The target was a Rap1a immunity protein domain-containing protein from Gammaproteobacteria.

Target sequence: MRTWVLLLLPFLCLGLSGHASARDLNGRYAVFGIGEGSCRDFLEARHGGGAELVLYEQWIAGHISAYNLLLAHTYNLLGDLTPTQLLTRIDAQCTRTPDRPFVQALARVLETLYGQRANFSRDAPSGWRQWLKAQQQRKGETEPSRERR

Starting minibinder: MTEEEYVQMLEEIYDAATPEEKQQLLSDVIAFYEETLRKLRINANDLEQFGDVMTPGAIAALEAETREFEEDARIQARMIEMLRRKMAAESQ

Every structure and binding outcome here was computed, not measured.

## Step 1: V53D

V53D replaced a valine in the binder's second helix that rested against target A92 and T95. With this swap, the predicted verdict for binding was improvement. The aspartate kept a backbone hydrogen bond to T95 and added a salt bridge to target R96, a charge pairing that probably explained the gain. This variant became the parent sequence.

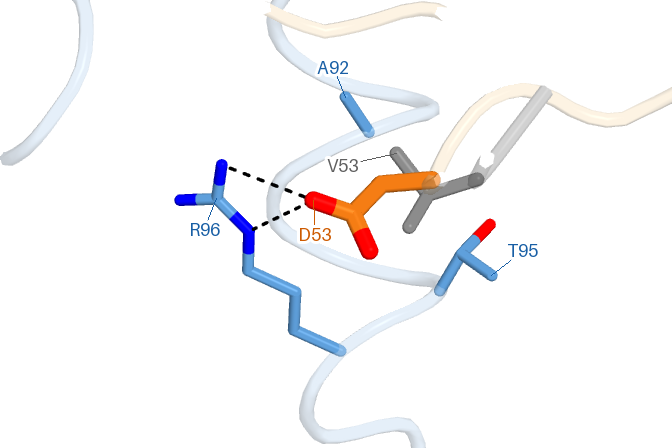
V53D near target A92, T95 and R96, with the old side chain gray, the new one orange and target residues blue. Each close-up shows one of several predicted models, with close polar atoms joined by dashes; the discussion ignores those that don't recur across predictions.

## Step 2: K39R

K39R changed a helix 2 lysine that lay against target T82 and shared a backbone hydrogen bond with Q85. With arginine present, the binder's modelled hold tightened. Both contacts survived, and the arginine also hydrogen-bonded to the backbone of target D80, plausibly helped by its broader set of donors. The swap was kept.

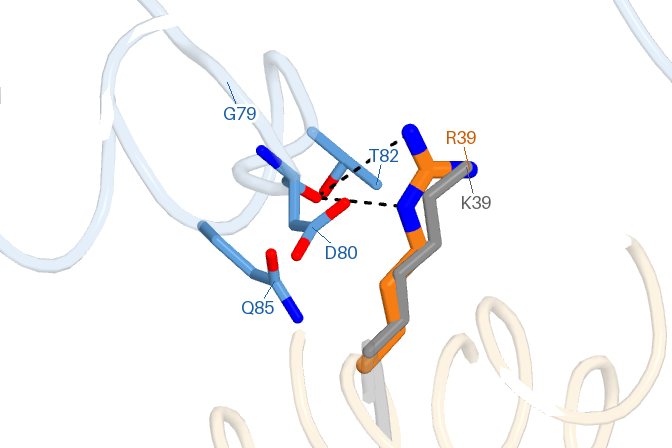
K39R with target G79, D80, T82 and Q85.

## Step 3: A17S

A17S altered a binder loop residue with no consistent target contact. Predicted binding was essentially preserved. The serine only grazed target K139, apparently too peripheral a contact to matter, and the parent sequence stayed unchanged.

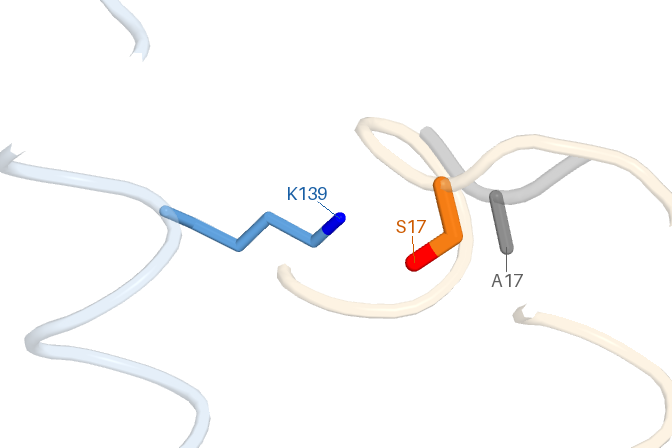
A17S beside target K139.

## Step 4: M9L/R39K/D53L/A61Q

M9L/R39K/D53L/A61Q changed binder residues touching target L132 and Q136, D80, R96 and, faintly, T84, respectively. Introduced into the parent sequence, the swaps produced a large predicted loss. Binder L9 kept its neighbors and Q61 hydrogen-bonded to target R46, but the D80 backbone bond and R96 salt bridge vanished. Undoing both earlier gains probably hurt, although no swap was isolated. The set was dropped.

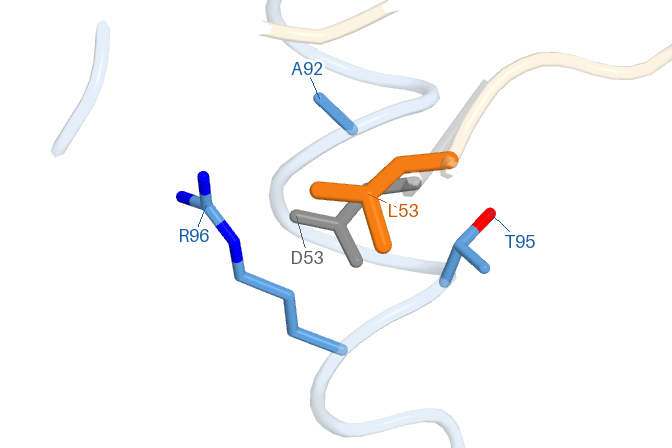
D53L with target A92, T95 and R96.

## Step 5: D53E

D53E lengthened the binder's acidic partner for target R96 by one carbon. It weakened predicted binding and was discarded. Glutamate still made the salt bridge, but binder T55 lost a backbone hydrogen bond to target D91. Charge alone seemed insufficient: the shorter aspartate may have seated the adjoining loop better.

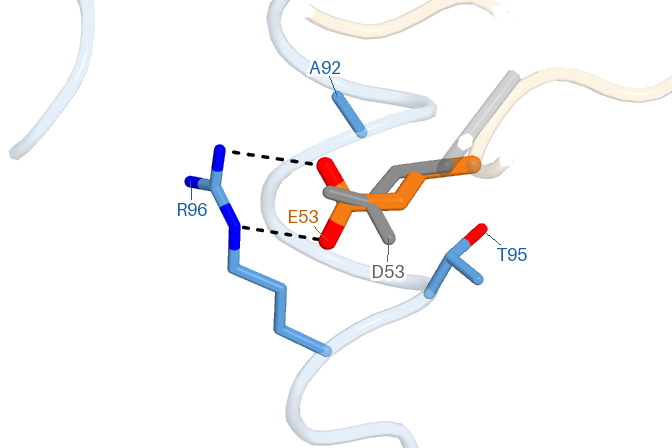
D53E with target A92, T95 and R96.

## Step 6: R38N/R39F

R38N/R39F replaced two binder arginines that held target D80, one by a salt bridge and the other through its backbone. The computed verdict was severe impairment. No reliable bound arrangement emerged, so new contacts could not be read, but stripping positive charge from around D80 was a plausible cause. Neither swap was kept.

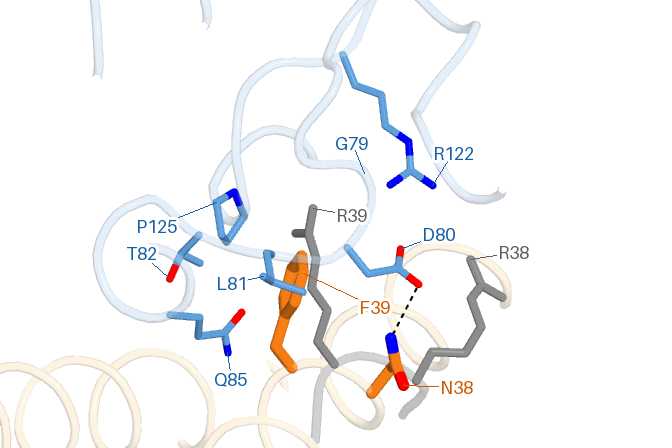
R38N/R39F near target D80, T82, Q85 and R122.

## Step 7: D53Q/E71I

D53Q/E71I changed the binder's partner for target R96 and a helix 3 glutamate that brushed target R129. With both present, the predicted hold loosened sharply. Binder I71 remained marginal, while Q53 offered R96 a neutral hydrogen bond in place of the salt bridge. That downgrade was the likelier culprit, though untested alone. The pair was dropped.

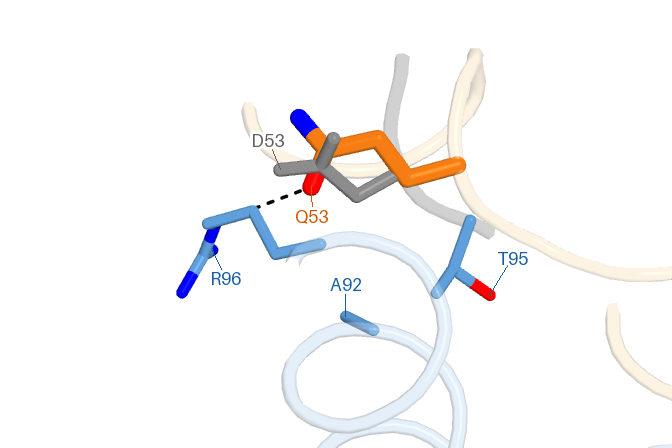
D53Q with target A92, T95 and R96.

## Step 8: V29R/D53E

V29R/D53E altered a binder valine lying against target W131 and again lengthened the acid facing R96. Predicted binding was greatly impaired, and the variant was set aside. The complex could not be modelled with confidence. Since D53E alone had cost less, forcing a long, charged arginine against the tryptophan probably added damage.

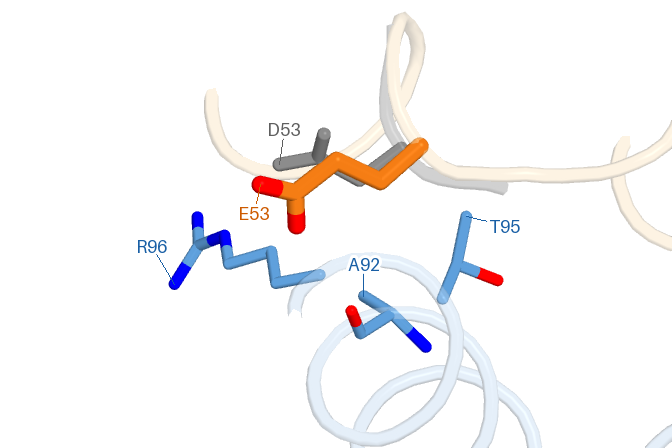
D53E with target A92, T95 and R96, the variant overlaid on the parent sequence's pose.

## Step 9: E35R/G57P

E35R/G57P changed a binder glutamate that paired with target R122 but sat near the like-charged D80, plus a helix 3 glycine without a steady contact. Together they produced a predicted gain. Binder R35 formed a salt bridge with D80 and hydrogen-bonded to the target's D123 backbone, while P57 settled against target H47. Turning repulsion into attraction could have helped, as could proline's contact and rigidity. Both swaps entered the parent sequence.

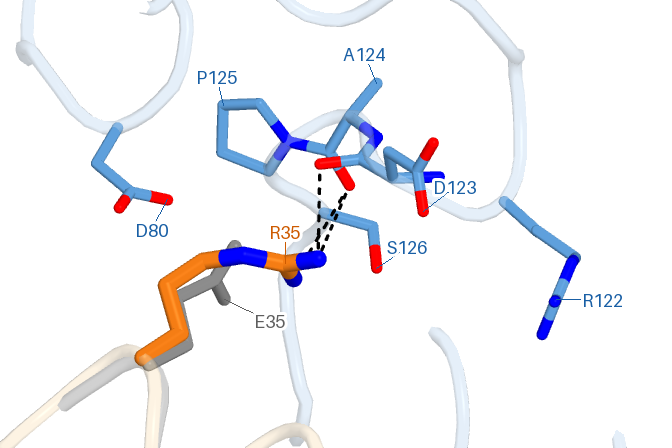
E35R with target D80 and the stretch from R122 to S126.

## Step 10: F32I/R38S/M54Y/D72Y

F32I/R38S/M54Y/D72Y replaced the binder's ring against target W128 and W131, a salt bridge to D80, a loop contact with T88, and an acid bonded to W128 and R129. The combination greatly weakened predicted binding and was rejected. It gave no trustworthy pose, and with so many anchors disturbed, blame could not be assigned.

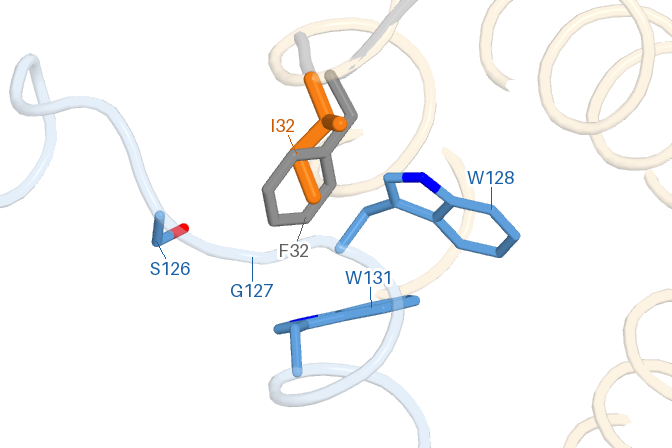
F32I with target S126, G127, W128 and W131, the variant overlaid on the parent sequence's pose.

## Step 11: R39Y/D72L/I75V/M79L

R39Y/D72L/I75V/M79L changed the binder arginine at target D80's backbone and three helix 3 residues surrounding target W128. The predicted verdict was heavy impairment. The binder's placement became uncertain, perhaps partly because leucine could not reproduce D72's bonds to target W128 and R129. The parent sequence was retained.

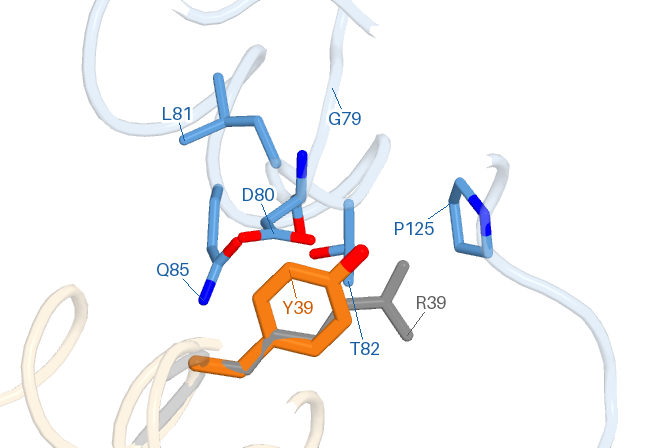
R39Y near target D80, T82 and Q85, the variant overlaid on the parent sequence's pose.

## Step 12: F69L

F69L shrank a helix 3 residue that skimmed target T82 and Q85. With leucine present, the binder's modelled hold stayed about the same. It made no lasting target contact, suggesting that the ring had contributed little. The swap was not adopted.

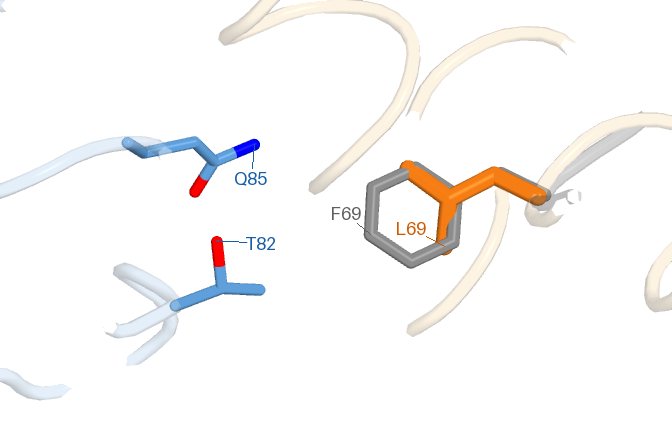
F69L near target T82 and Q85.

## Step 13: Y6F

Y6F removed the hydroxyl from a helix 1 tyrosine that nestled against target W128, R129 and L132 and hydrogen-bonded to R129. Predicted binding was preserved. Phenylalanine lost the bond but kept the packing, so the ring seemed to matter more than the hydroxyl. The parent sequence kept tyrosine.

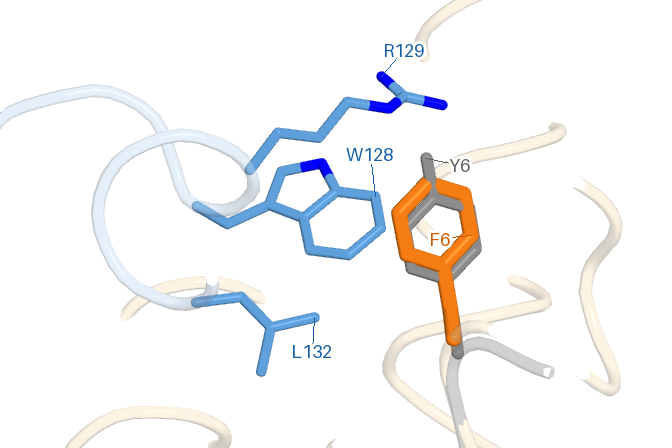
Y6F with target W128, R129 and L132.

## Step 14: R38I/I42N

R38I/I42N replaced a binder arginine paired with target D80 and an isoleucine covering target L81 and Q85. Introduced into the parent sequence, they produced a steep predicted loss. Binder I38 hardly reached D80, and N42 only grazed Q85. Giving up both charge pairing and nonpolar packing likely explained the result, and both swaps were discarded.

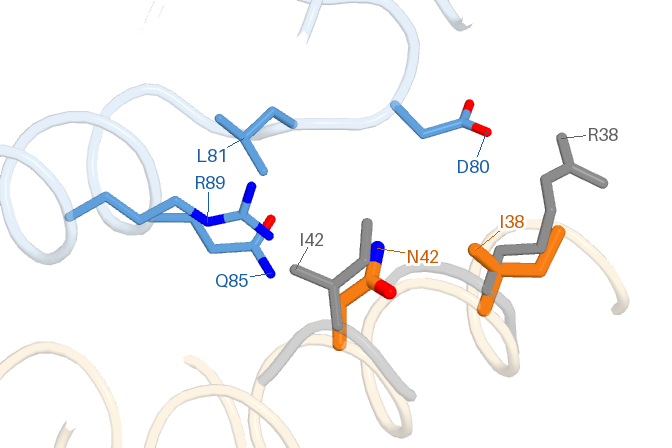
R38I/I42N with target D80, L81, Q85 and R89.

## Step 15: Y6W/R35M/R39L/D72I

Y6W/R35M/R39L/D72I changed two binder residues at target W128 and R129 and two arginines engaging D80. The set drastically weakened predicted binding and was dropped. No dependable complex was modelled, possibly because nonpolar side chains could not replace the polar bonds at either patch.

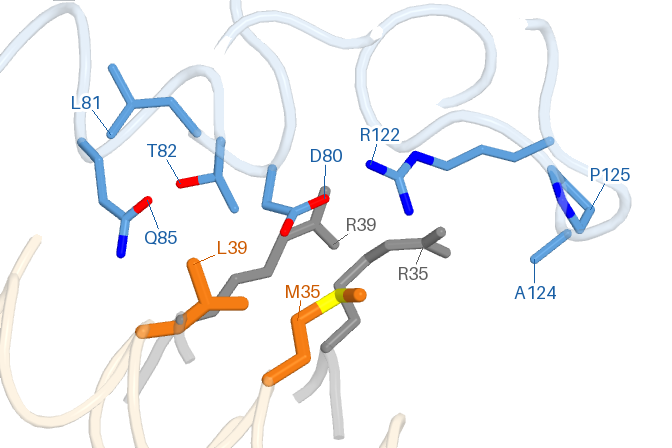
R35M/R39L near target D80, T82, Q85 and R122.

## Step 16: Q23E/E90D

Q23E/E90D altered residues in binder helices 2 and 3 that had no regular target contact. The computed verdict was no appreciable change. Both replacements also stayed clear of the target, presumably explaining the indifference. Neither was carried forward.

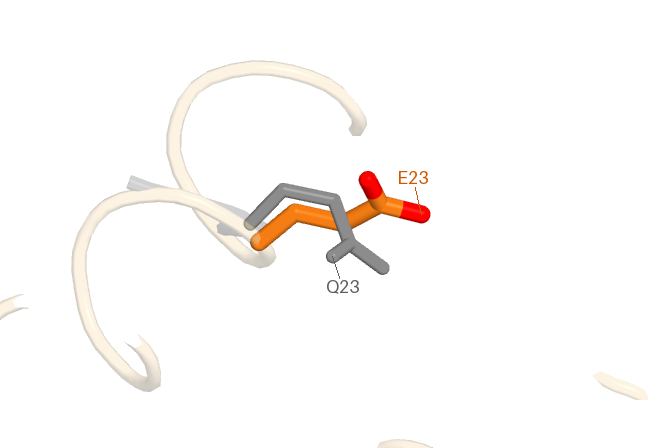
Q23E, with no target residue close enough to draw.

## Step 17: M9T/D28Y/F50V/A58E

M9T/D28Y/F50V/A58E changed binder residues touching target L132 and Q136, W131, A92 and D91, respectively. With these present, the predicted hold loosened greatly. The binder shifted, Y28 lacked the old hydrogen bond to target W131, and V50 and E58 left their former partners. Repulsion between binder E58 and target D91 may have contributed, but no swap was isolated. None was kept.

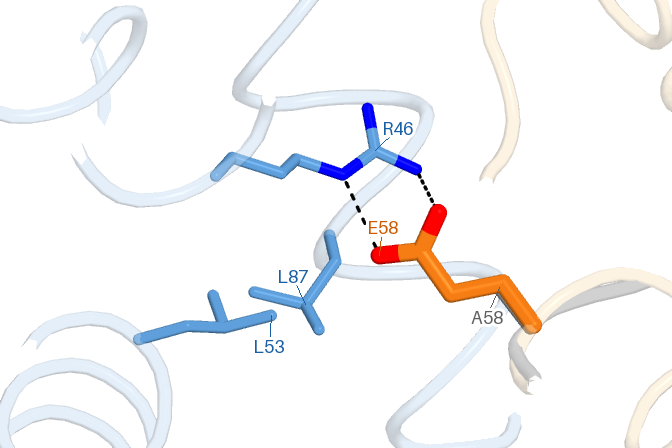
A58E near target R46, L53 and L87, the old binder overlaid on the new pose.

## Step 18: N43G/N45D/F50L/Q76L

N43G/N45D/F50L/Q76L changed a binder asparagine hydrogen-bonded to target Q85, another without steady contact, and residues resting on target A92 and W128. Predicted binding was improved. Binder G43 lost the hydrogen bond, D45 stayed out of contact, and the leucines kept A92 and W128 covered. Elsewhere, binder E65 gained a hydrogen bond to target T84. Leucine may have suited the tryptophan better than glutamine, but the contacts did not clearly explain the gain. All four swaps were kept.

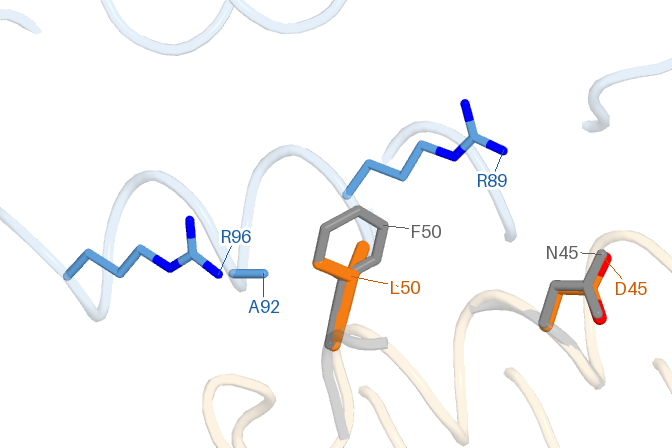
N45D/F50L with target R89, A92 and R96.

## What the predictions favored

The best design combined V53D, K39R, E35R/G57P and N43G/N45D/F50L/Q76L. It had a confidently modelled interface and was predicted to bind far better than the start.

Final sequence: MTEEEYVQMLEEIYDAATPEEKQQLLSDVIAFYERTLRRLRIGADDLEQLGDDMTPPAIAALEAETREFEEDARILARMIEMLRRKMAAESQ

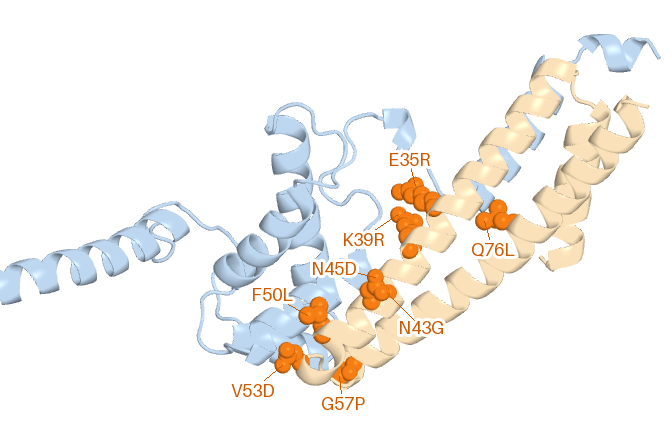
The final complex, with the target pale blue, the binder pale orange and changed side chains as orange spheres.

The predictions favored nonpolar cover for target W128, W131 and L132, supplied by an aromatic ring at binder position 6, F32, and aliphatic residues at 9, 10, 13, 25, 29, 75, 76 and 79. Binder D28 and D72 added hydrogen bonds to the tryptophans.

Elsewhere they favored complementary charge: arginines at binder positions 35, 38 and 39 around target D80, with nonpolar I42 alongside, and aspartates at 46, 53 and 72 facing target R89, R96 and R129. Single swaps gave the clearest evidence, preferring arginine to lysine at 39 and aspartate to valine or glutamate at 53.

The predictions argued against lengthening binder D53 and, on evidence from combined swaps, against neutralizing it or D72, removing the arginines around target D80, or placing arginine at binder position 29. The peripheral swaps at binder positions 17, 23, 69 and 90 made little computed difference.